# Antibody Fv design against a CSD domain-containing protein

The target is a CSD domain-containing protein from Planococcaceae: MEGKVKSFDDGKGVGMITGDNGEDFFFEEIDINVDGFRKLNPGQPVKFTIYEGVADKERVATNVTLVF

Starting Fv, numbered sequentially along the heavy (H:) and light (L:) chains: VH: QVQLQQSGAELARPGASVKLSCKASGYTFTDHYMNWVKQRTGQGLEWIGEILAKFGLIYYNEKFKGKATLTADKSSSTAYMQLSSLTSEDSAVYFCTRDGSYSSIIYESFEYWGQGTLVTVSA VL: QAVVTQESALTTSPGETVTLTCRSSTGAVTTGHEANWVQEKPDHLFTGLIGGTSNRIPGVPARFSGSLIGDKAALTITGAQTEDEAIYFCALSYRRVVVFGGGTKLTVL

The predicted pose of the binder on its target:
């Protein structure tokens, strides 16, 4: 799915993406799959995978890459 | 109104385990990080770790990996911390404290604190 | 692991402005460290004051403010009151890890 970075919390290393479907997805720094990137800035176009998660956990964004 | 109600004092022997609880009310439990903090008598604060139950996210201070285990029960809005292999160095007051929301742009870290749980480890 | 350093004790008087500082062993404190300030009063009464360097937590008196001064985070009490006598802790975030300072005992005479 494609979307845009909504926010990034530098202290915790976590952020939010608004997908093109209008839903918001949580992501962690470890799921930024771009060499040399430890954060993403609000407004950055991205591509990501929705991980449906396991029981009792909400879905998250993974494999987050840049879109140009 | 936000409240964090911690479980009662624990008296344990070396080598035992204890499980502390922190029951949250007055907010959406799963939307906020819950932190655990250790305070020994006359000493400063040590951050143990945090849990965000919505996504199953758990982070530990490296010093407490293997000592502390954080869990949560979403249905009862309760965070837990188990301390294992107790020694006299684990004798302290332990606090839960609510951190900011996972989705908030406002940094409200450590706004609300539980009353503390005394853990005493003695032979 | 990073070390966070605070003044061990400060003395002020009612009505004076006092500034407490918070230093990181890793270098200059930035907004990315999301400095937090917490007040401890007797009987383990903890109250959050400031989050995210400068954001006053709702219900905290306006005399408390947070900032960056030089390489440090700072808590400023403008017009200190006798009830402000307490221990003040700062906490800095280092991506997934929080480190508390040793605390500053503020005496108001």
């Amino acid at each position: 799915m494609e979307g845009k970075v909504k926010s990034f919390d530098d202290g915790k290393g976590v952020g939010m993406i608004t997908g093109d479907n209008g839903e918001d997805f949580f992501f962690e720094e470890i799921d930024i799959n771009v060499d040399g990137f430890r954060k993403l800035n609000p407004g950055q176009p991205v591509k990501f995978t929705i991980y449906e998660g396991v029981a009792d956990k909400e879905r998250v964004a993974t494999n987050v890459t840049l879109v140009f | 109104q936000v409240q964090l109600q911690q479980s009662g004092a624990e008296l344990a022997r070396p080598g035992a385990s204890v499980k502390l609880s922190c029951k949250a009310s007055g907010y959406t439990f799963t939307d906020h990080y819950m932190n655990w903090v250790k305070q020994r008598t006359g000493q400063g604060l040590e951050w143990i770790g945090e849990i965000l139950a919505k996504f199953g996210l758990i982070y530990y201070n490296e010093k407490f990996k293997g000592k502390a285990t954080l869990t949560a029960d979403k249905s009862s809005s309760t965070a837990y911390m188990q301390l294992s292999s107790l020694t006299s160095e684990d004798s302290a007051v332990y606090f839960c404290t609510r951190d900011g929301s996972y989705s908030s742009i406002i940094y409200e870290s450590f706004e609300y604190w539980g009353q503390g749980t005394l853990v005493t480890v003695s032979a | 692991q990073a070390v966070v350093t605070q003044e061990s004790a400060l003395t002020t008087s009612p009505g004076e402005t006092v500034t407490l500082t918070c230093r990181s062993s890793t270098g200059a404190v930035t907004t990315g460290h999301e400095a937090n300030w917490v007040q401890e009063k007797p009987d383990h009464l903890f109250t959050g004051l400031i989050g995210g360097t400068s954001n006053r937590i709702p219900g905290v008196p306006a005399r408390f403010s947070g900032s960056l001064i030089g390489d440090k985070a700072a808590l400023t009490i403008t017009g200190a009151q006798t009830e402000d006598e307490a221990i003040y802790f700062c906490a800095l975030s280092y991506r997934r890890v929080v480190v508390f300072g040793g605390g500053t005992k503020l005496t108001v005479l």

All structures and binding outcomes here are computed predictions, not measurements.

## Candidate 1

With valine in place of H:Lys54 and serine in place of L:Gly32, the candidate outperforms the starting design in silico. In CDR-L1, glycine only grazes target Asp10 and Gly11, whereas serine rests against Asp10 and hydrogen-bonds to it. In CDR-H2, valine brushes target Asp56 much as lysine does. The new hydroxyl plausibly helps, though neither replacement is tested alone. This becomes the current lead.

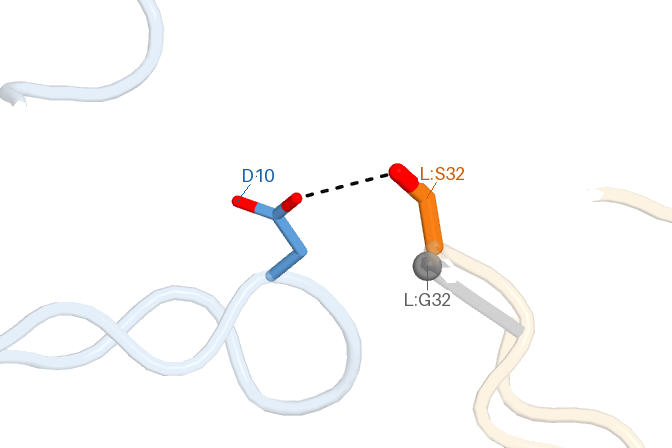
Serine in place of L:Gly32 beside target Asp10, with the old residue gray, the new one orange and the target blue. Throughout, dashed lines are the polar contacts of just the one model drawn; the text counts only contacts that most of the models share.

## Candidate 2

Asparagine in place of H:Val54 and isoleucine in place of H:Phe55 make a candidate that underperforms the current lead by far in silico. No reliable complex emerges. H:Val54 is peripheral, but H:Phe55 lies against target Phe26, Arg59 and Val60, a patch that branched isoleucine may cover less well than a flat ring.

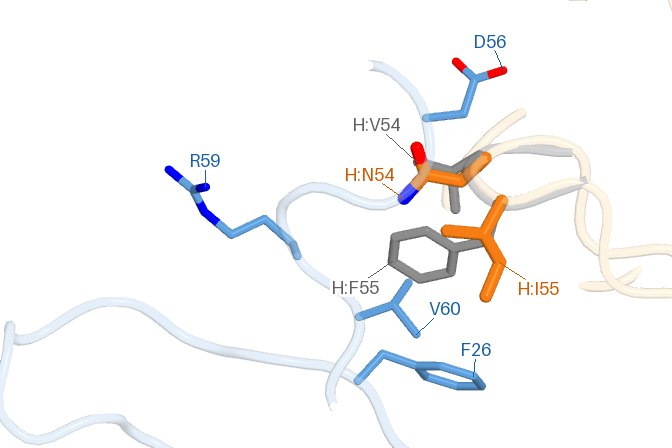
Isoleucine in place of H:Phe55 and asparagine in place of H:Val54, overlaid on the earlier pose near target Phe26, Asp56, Arg59 and Val60.

## Candidate 3

Tyrosine in place of H:Phe55, with alanine in place of L:Ser93, underperforms heavily in silico. The binding mode is unresolved. Tyrosine keeps the ring but brings a hydroxyl to a largely nonpolar contact, while alanine removes one from a CDR-L3 residue touching target Gly11. Either could be responsible.

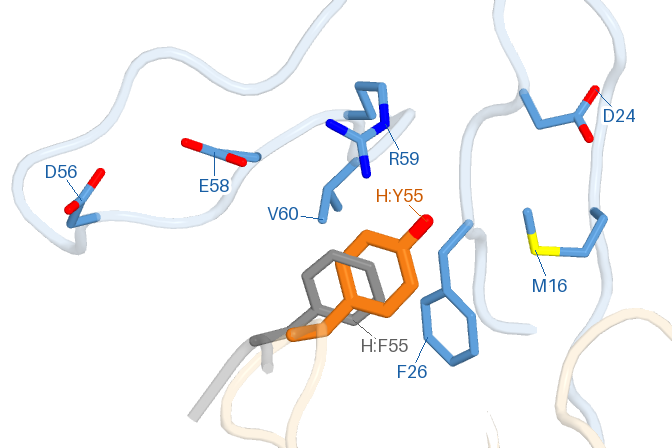
Tyrosine in place of H:Phe55, with nearby target residues including Phe26, Arg59 and Val60.

## Candidate 4

This candidate has phenylalanine in place of H:Tyr33 and aspartate in place of L:Ser32, and it greatly underperforms in silico. Its placement on the target is uncertain. Aspartate puts a negative charge where serine bonds to target Asp10, so repulsion is a reasonable suspect. In CDR-H1, the ring that flanks target Lys12 also loses its hydroxyl.

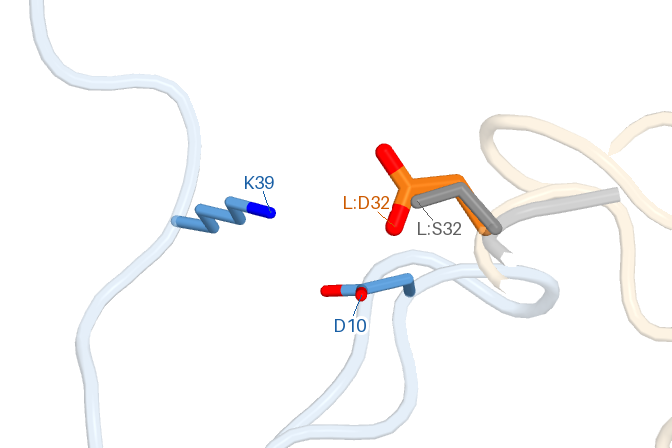
Aspartate in place of L:Ser32, near target Asp10 and Lys39.

## Candidate 5

Leucine in place of H:Tyr59 and arginine in place of H:Ser103 together underperform the current lead in silico. Tyrosine leans on target Glu28 and hydrogen-bonds to it, while leucine holds no lasting contact. In CDR-H3, serine skims target Met16, but arginine approaches the like-charged target Arg59, which H:Phe55 no longer lies against. These changes apparently outweigh a new salt bridge from H:Glu108 to target Lys12.

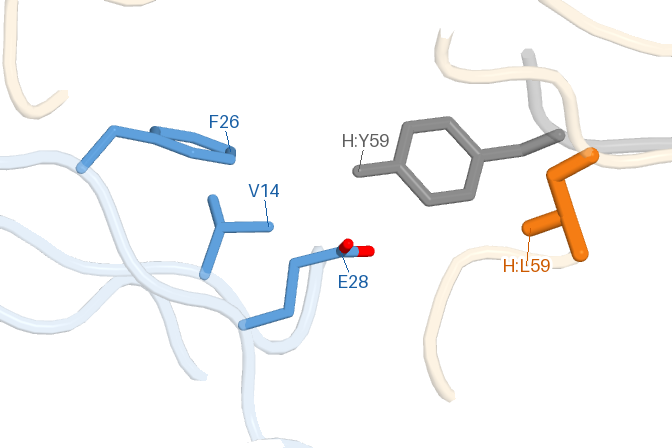
Leucine in place of H:Tyr59, near target Val14, Phe26 and Glu28.

## Candidate 6

With histidine in place of H:Tyr33 and asparagine in place of H:Ser103, the design underperforms by a wide margin in silico. No dependable pose is found. The smaller, more polar histidine may support target Lys12 less well. Serine's contact with target Met16 is faint, but a contribution from asparagine cannot be excluded.

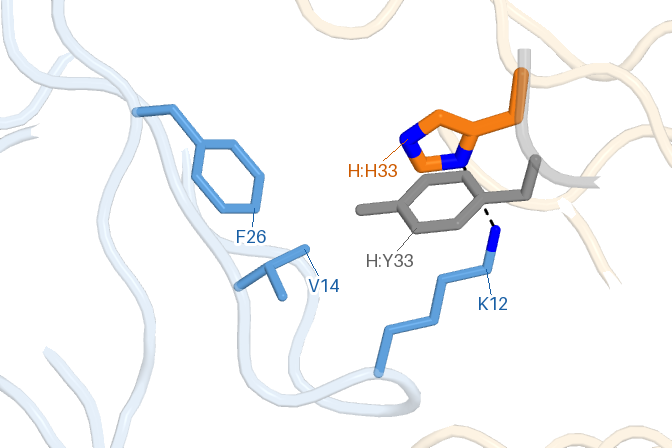
Histidine in place of H:Tyr33, near target Lys12, Val14 and Phe26.

## Candidate 7

Tyrosine in place of H:Phe55, now paired with lysine in place of L:Arg96, underperforms severely in silico. The complex is again poorly defined. The arginine lies along target Lys12, and lysine preserves its charge but not its flat guanidinium group. Both candidates carrying H:Tyr55 fare badly, which casts suspicion on that residue without isolating it.

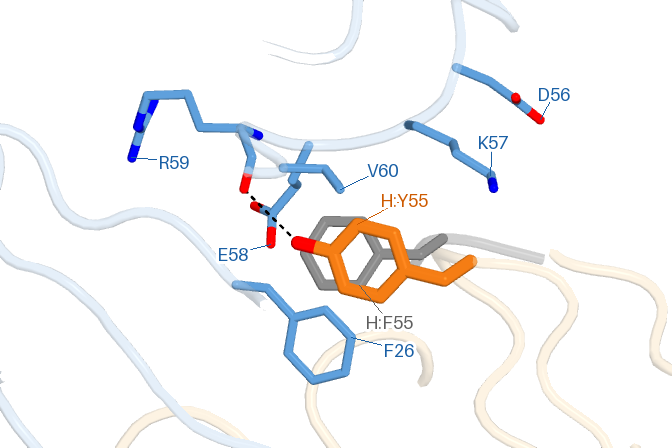
Tyrosine in place of H:Phe55, alongside target Phe26 and the stretch from Asp56 to Val60.

## Candidate 8

Phenylalanine in place of L:Ser32 and threonine in place of L:Ser93 leave the candidate roughly level with the current lead in silico. Phenylalanine gives up the hydrogen bond to target Asp10 and only brushes Asp10, Gly11 and Lys39. Threonine keeps the contact with target Gly11. The bond from L:Ser32 therefore seems dispensable, unless threonine compensates. Neither replacement is kept.

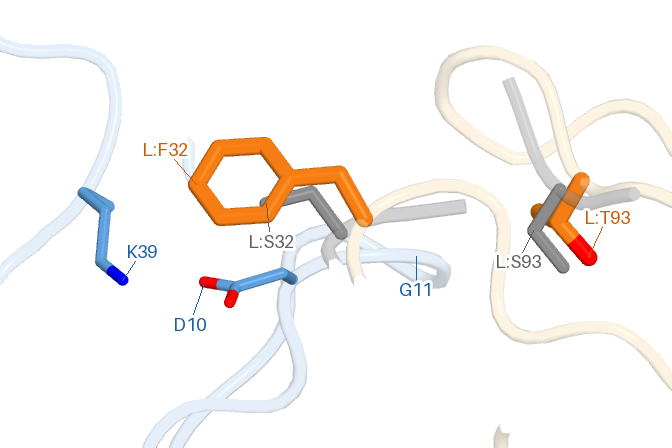
Phenylalanine in place of L:Ser32 and threonine in place of L:Ser93, near target Asp10, Gly11 and Lys39.

## Candidate 9

Given tyrosine in place of H:Ser103 and tyrosine in place of L:Arg96, the Fv underperforms sharply in silico. It settles into no trustworthy pose. One ring replaces a small residue near target Met16, and the other a flexible, charged one against target Lys12. Crowding at either site is possible.

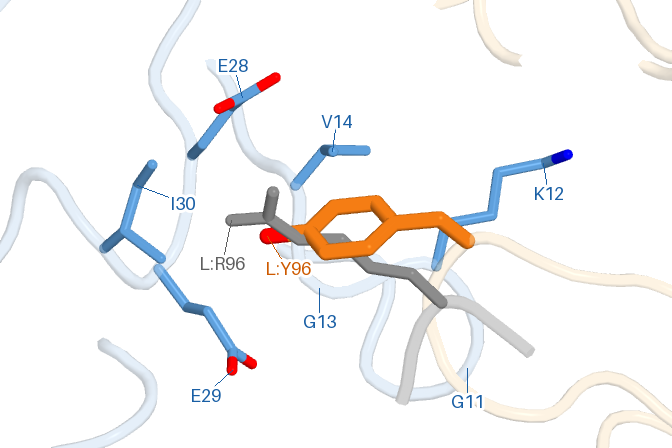
Tyrosine in place of L:Arg96, near target Gly11 to Val14 and Glu28 to Ile30.

## Candidate 10

Asparagine in place of H:Glu50 and aspartate in place of L:Arg95 yield a candidate that underperforms drastically in silico. Its contacts cannot be assigned. Neutral asparagine cannot keep the salt bridge from H:Glu50 to target Lys12. Aspartate might seem a better neighbor for target Arg38 than arginine is, but the acidic target Asp10 and Glu29 are also nearby and could repel it.

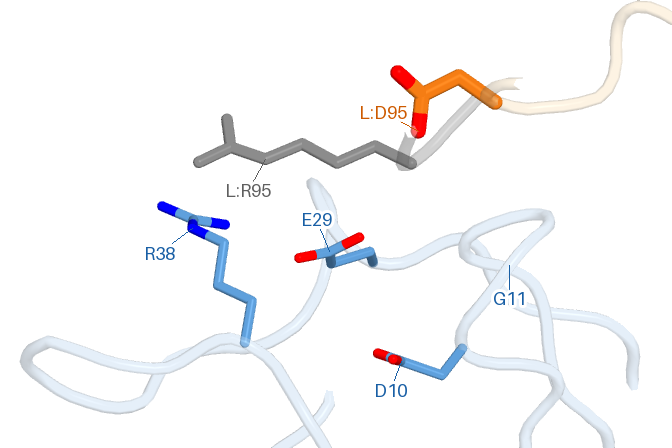
Aspartate in place of L:Arg95, near target Asp10, Gly11, Glu29 and Arg38.

## Candidate 11

Lysine in place of H:Ser103, with isoleucine in place of H:Tyr107, outperforms the current lead in silico. Isoleucine settles against target Asp9, where tyrosine has no persistent contact. Lysine loses serine's faint touch on target Met16 and gains no stable partner. The added CDR-H3 packing is the more visible explanation, although the two effects are not separated. Both replacements enter the current lead.

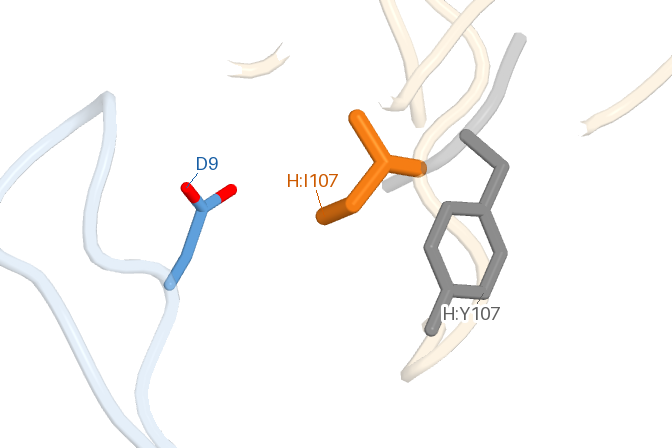
Isoleucine in place of H:Tyr107, beside target Asp9.

## Candidate 12

With asparagine in place of H:Leu57 and phenylalanine in place of L:Arg96, the candidate underperforms badly in silico. No convincing complex forms. Leucine offers target Phe26 a nonpolar surface that asparagine lacks. L:Arg96 hydrogen-bonds to the target backbone at Gly11 and Lys12 and lies along Lys12 despite their like charges. Lysine, tyrosine and phenylalanine here all accompany large losses, suggesting a specific need for arginine, though each comes with a second replacement.

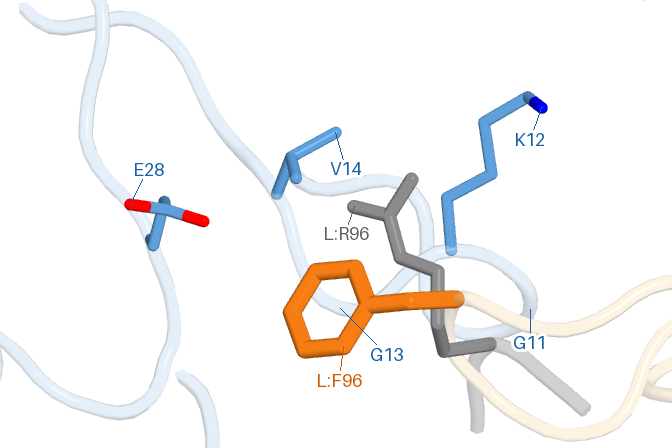
Phenylalanine in place of L:Arg96, near target Gly11 to Val14 and Glu28.

## Candidate 13

The candidate with proline in place of H:Ala53 and tyrosine in place of L:Ser93 outperforms the current lead in silico. Serine meets only target Gly11, while tyrosine also reaches Lys12, lying against it and forming a hydrogen bond. Neither alanine nor proline engages the target steadily, so any benefit from proline is probably indirect, perhaps by stiffening CDR-H2. L:Arg95 loses some packing against target Glu29. Both replacements carry forward.

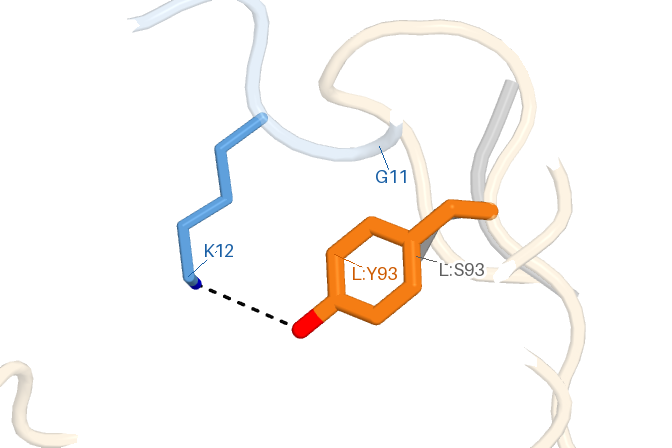
Tyrosine in place of L:Ser93, beside target Gly11 and Lys12.

## Candidate 14

Leucine in place of H:Ser109 and valine in place of L:Arg95 cause the design to underperform substantially in silico. Arginine forms salt bridges with target Asp10 and Glu29, bonds to the backbone of Asp10 and Arg38, and touches Gly13. Valine merely grazes Gly11 and Glu29. Leucine adds a glancing contact with target Lys12 that serine lacks. New interactions, including a salt bridge from L:Arg96 to target Glu28, apparently cannot make up for the lost network.

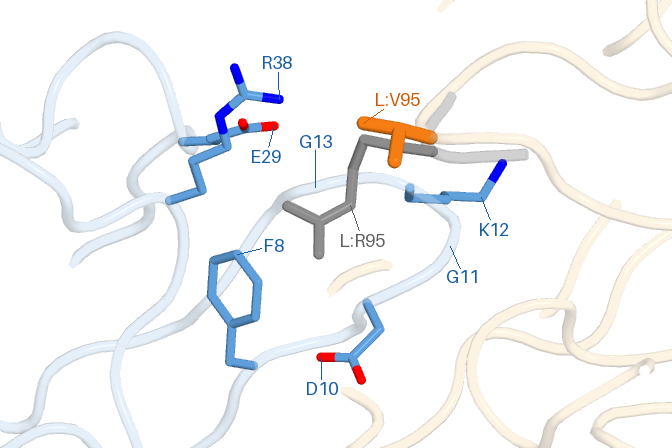
Valine in place of L:Arg95, with nearby target residues including Asp10, Gly13, Glu29 and Arg38.

## Candidate 15

With serine in place of H:Tyr102 and leucine in place of H:Ile105, the candidate underperforms the current lead by far in silico. The pose becomes unreliable. Tyrosine covers target Met16 and Phe26, a hydrophobic surface that serine is probably too small to bury. Leucine also reshapes the side chain meeting target Ser7.

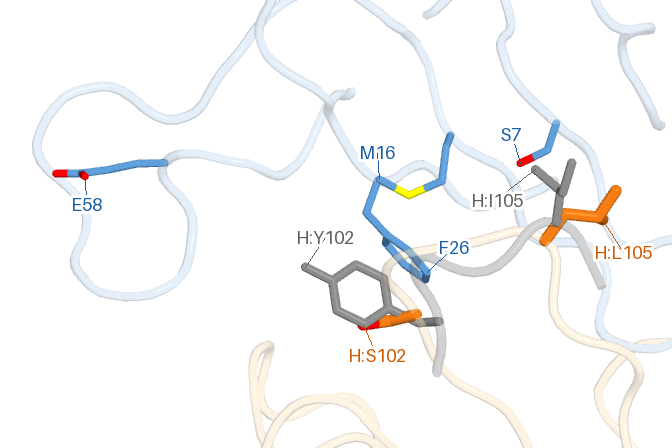
Serine in place of H:Tyr102 and leucine in place of H:Ile105, near target Ser7, Met16, Phe26 and Glu58.

## What the predictions favor

Candidate 13 is the best design overall and far outperforms the start in silico, with a confidently modelled interface. It carries H:Pro53, H:Val54, H:Lys103, H:Ile107, L:Ser32 and L:Tyr93.

Final sequence: VH: QVQLQQSGAELARPGASVKLSCKASGYTFTDHYMNWVKQRTGQGLEWIGEILPVFGLIYYNEKFKGKATLTADKSSSTAYMQLSSLTSEDSAVYFCTRDGSYKSIIIESFEYWGQGTLVTVSA VL: QAVVTQESALTTSPGETVTLTCRSSTGAVTTSHEANWVQEKPDHLFTGLIGGTSNRIPGVPARFSGSLIGDKAALTITGAQTEDEAIYFCALYYRRVVVFGGGTKLTVL

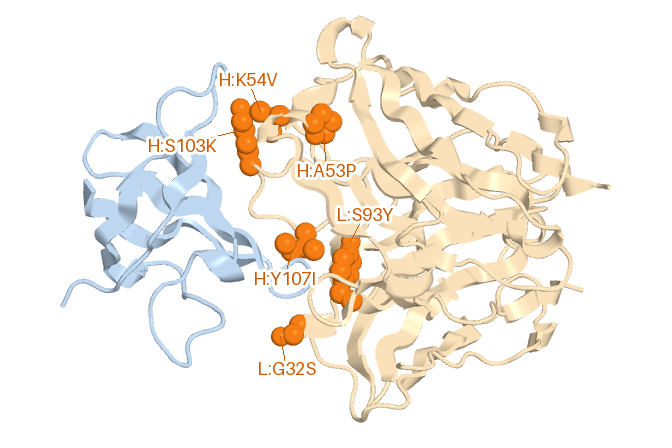
The final complex, with the target pale blue, the binder pale orange and side chains that differ from the start as orange spheres.

The predictions favor surrounding target Lys12 with acids at H:Glu50 and H:Asp99 and rings at H:Tyr33 and L:Tyr93. Along the same target loop, they favor compact packing from H:Ile107 on Asp9 and a neutral residue at L:32 beside Asp10. L:Arg95 supplies reach and positive charge for target Asp10 and Glu29, while L:Arg96 holds the backbone at Gly11 and Lys12.

The target surface formed by Met16, Phe26 and Val60 suits aromatic and nonpolar side chains, chiefly H:Phe55, H:Tyr102, H:Leu52 and H:Leu57. Nearby, target Glu28 takes a hydrogen bond from H:Tyr59.

Since replacements come in pairs, individual preferences remain inferences. The predictions argue against placing acids near target Asp10, neutralizing H:Glu50, exchanging either CDR-L3 arginine, altering H:Tyr33 or H:Tyr59, and making the contacts around target Phe26 smaller or more polar.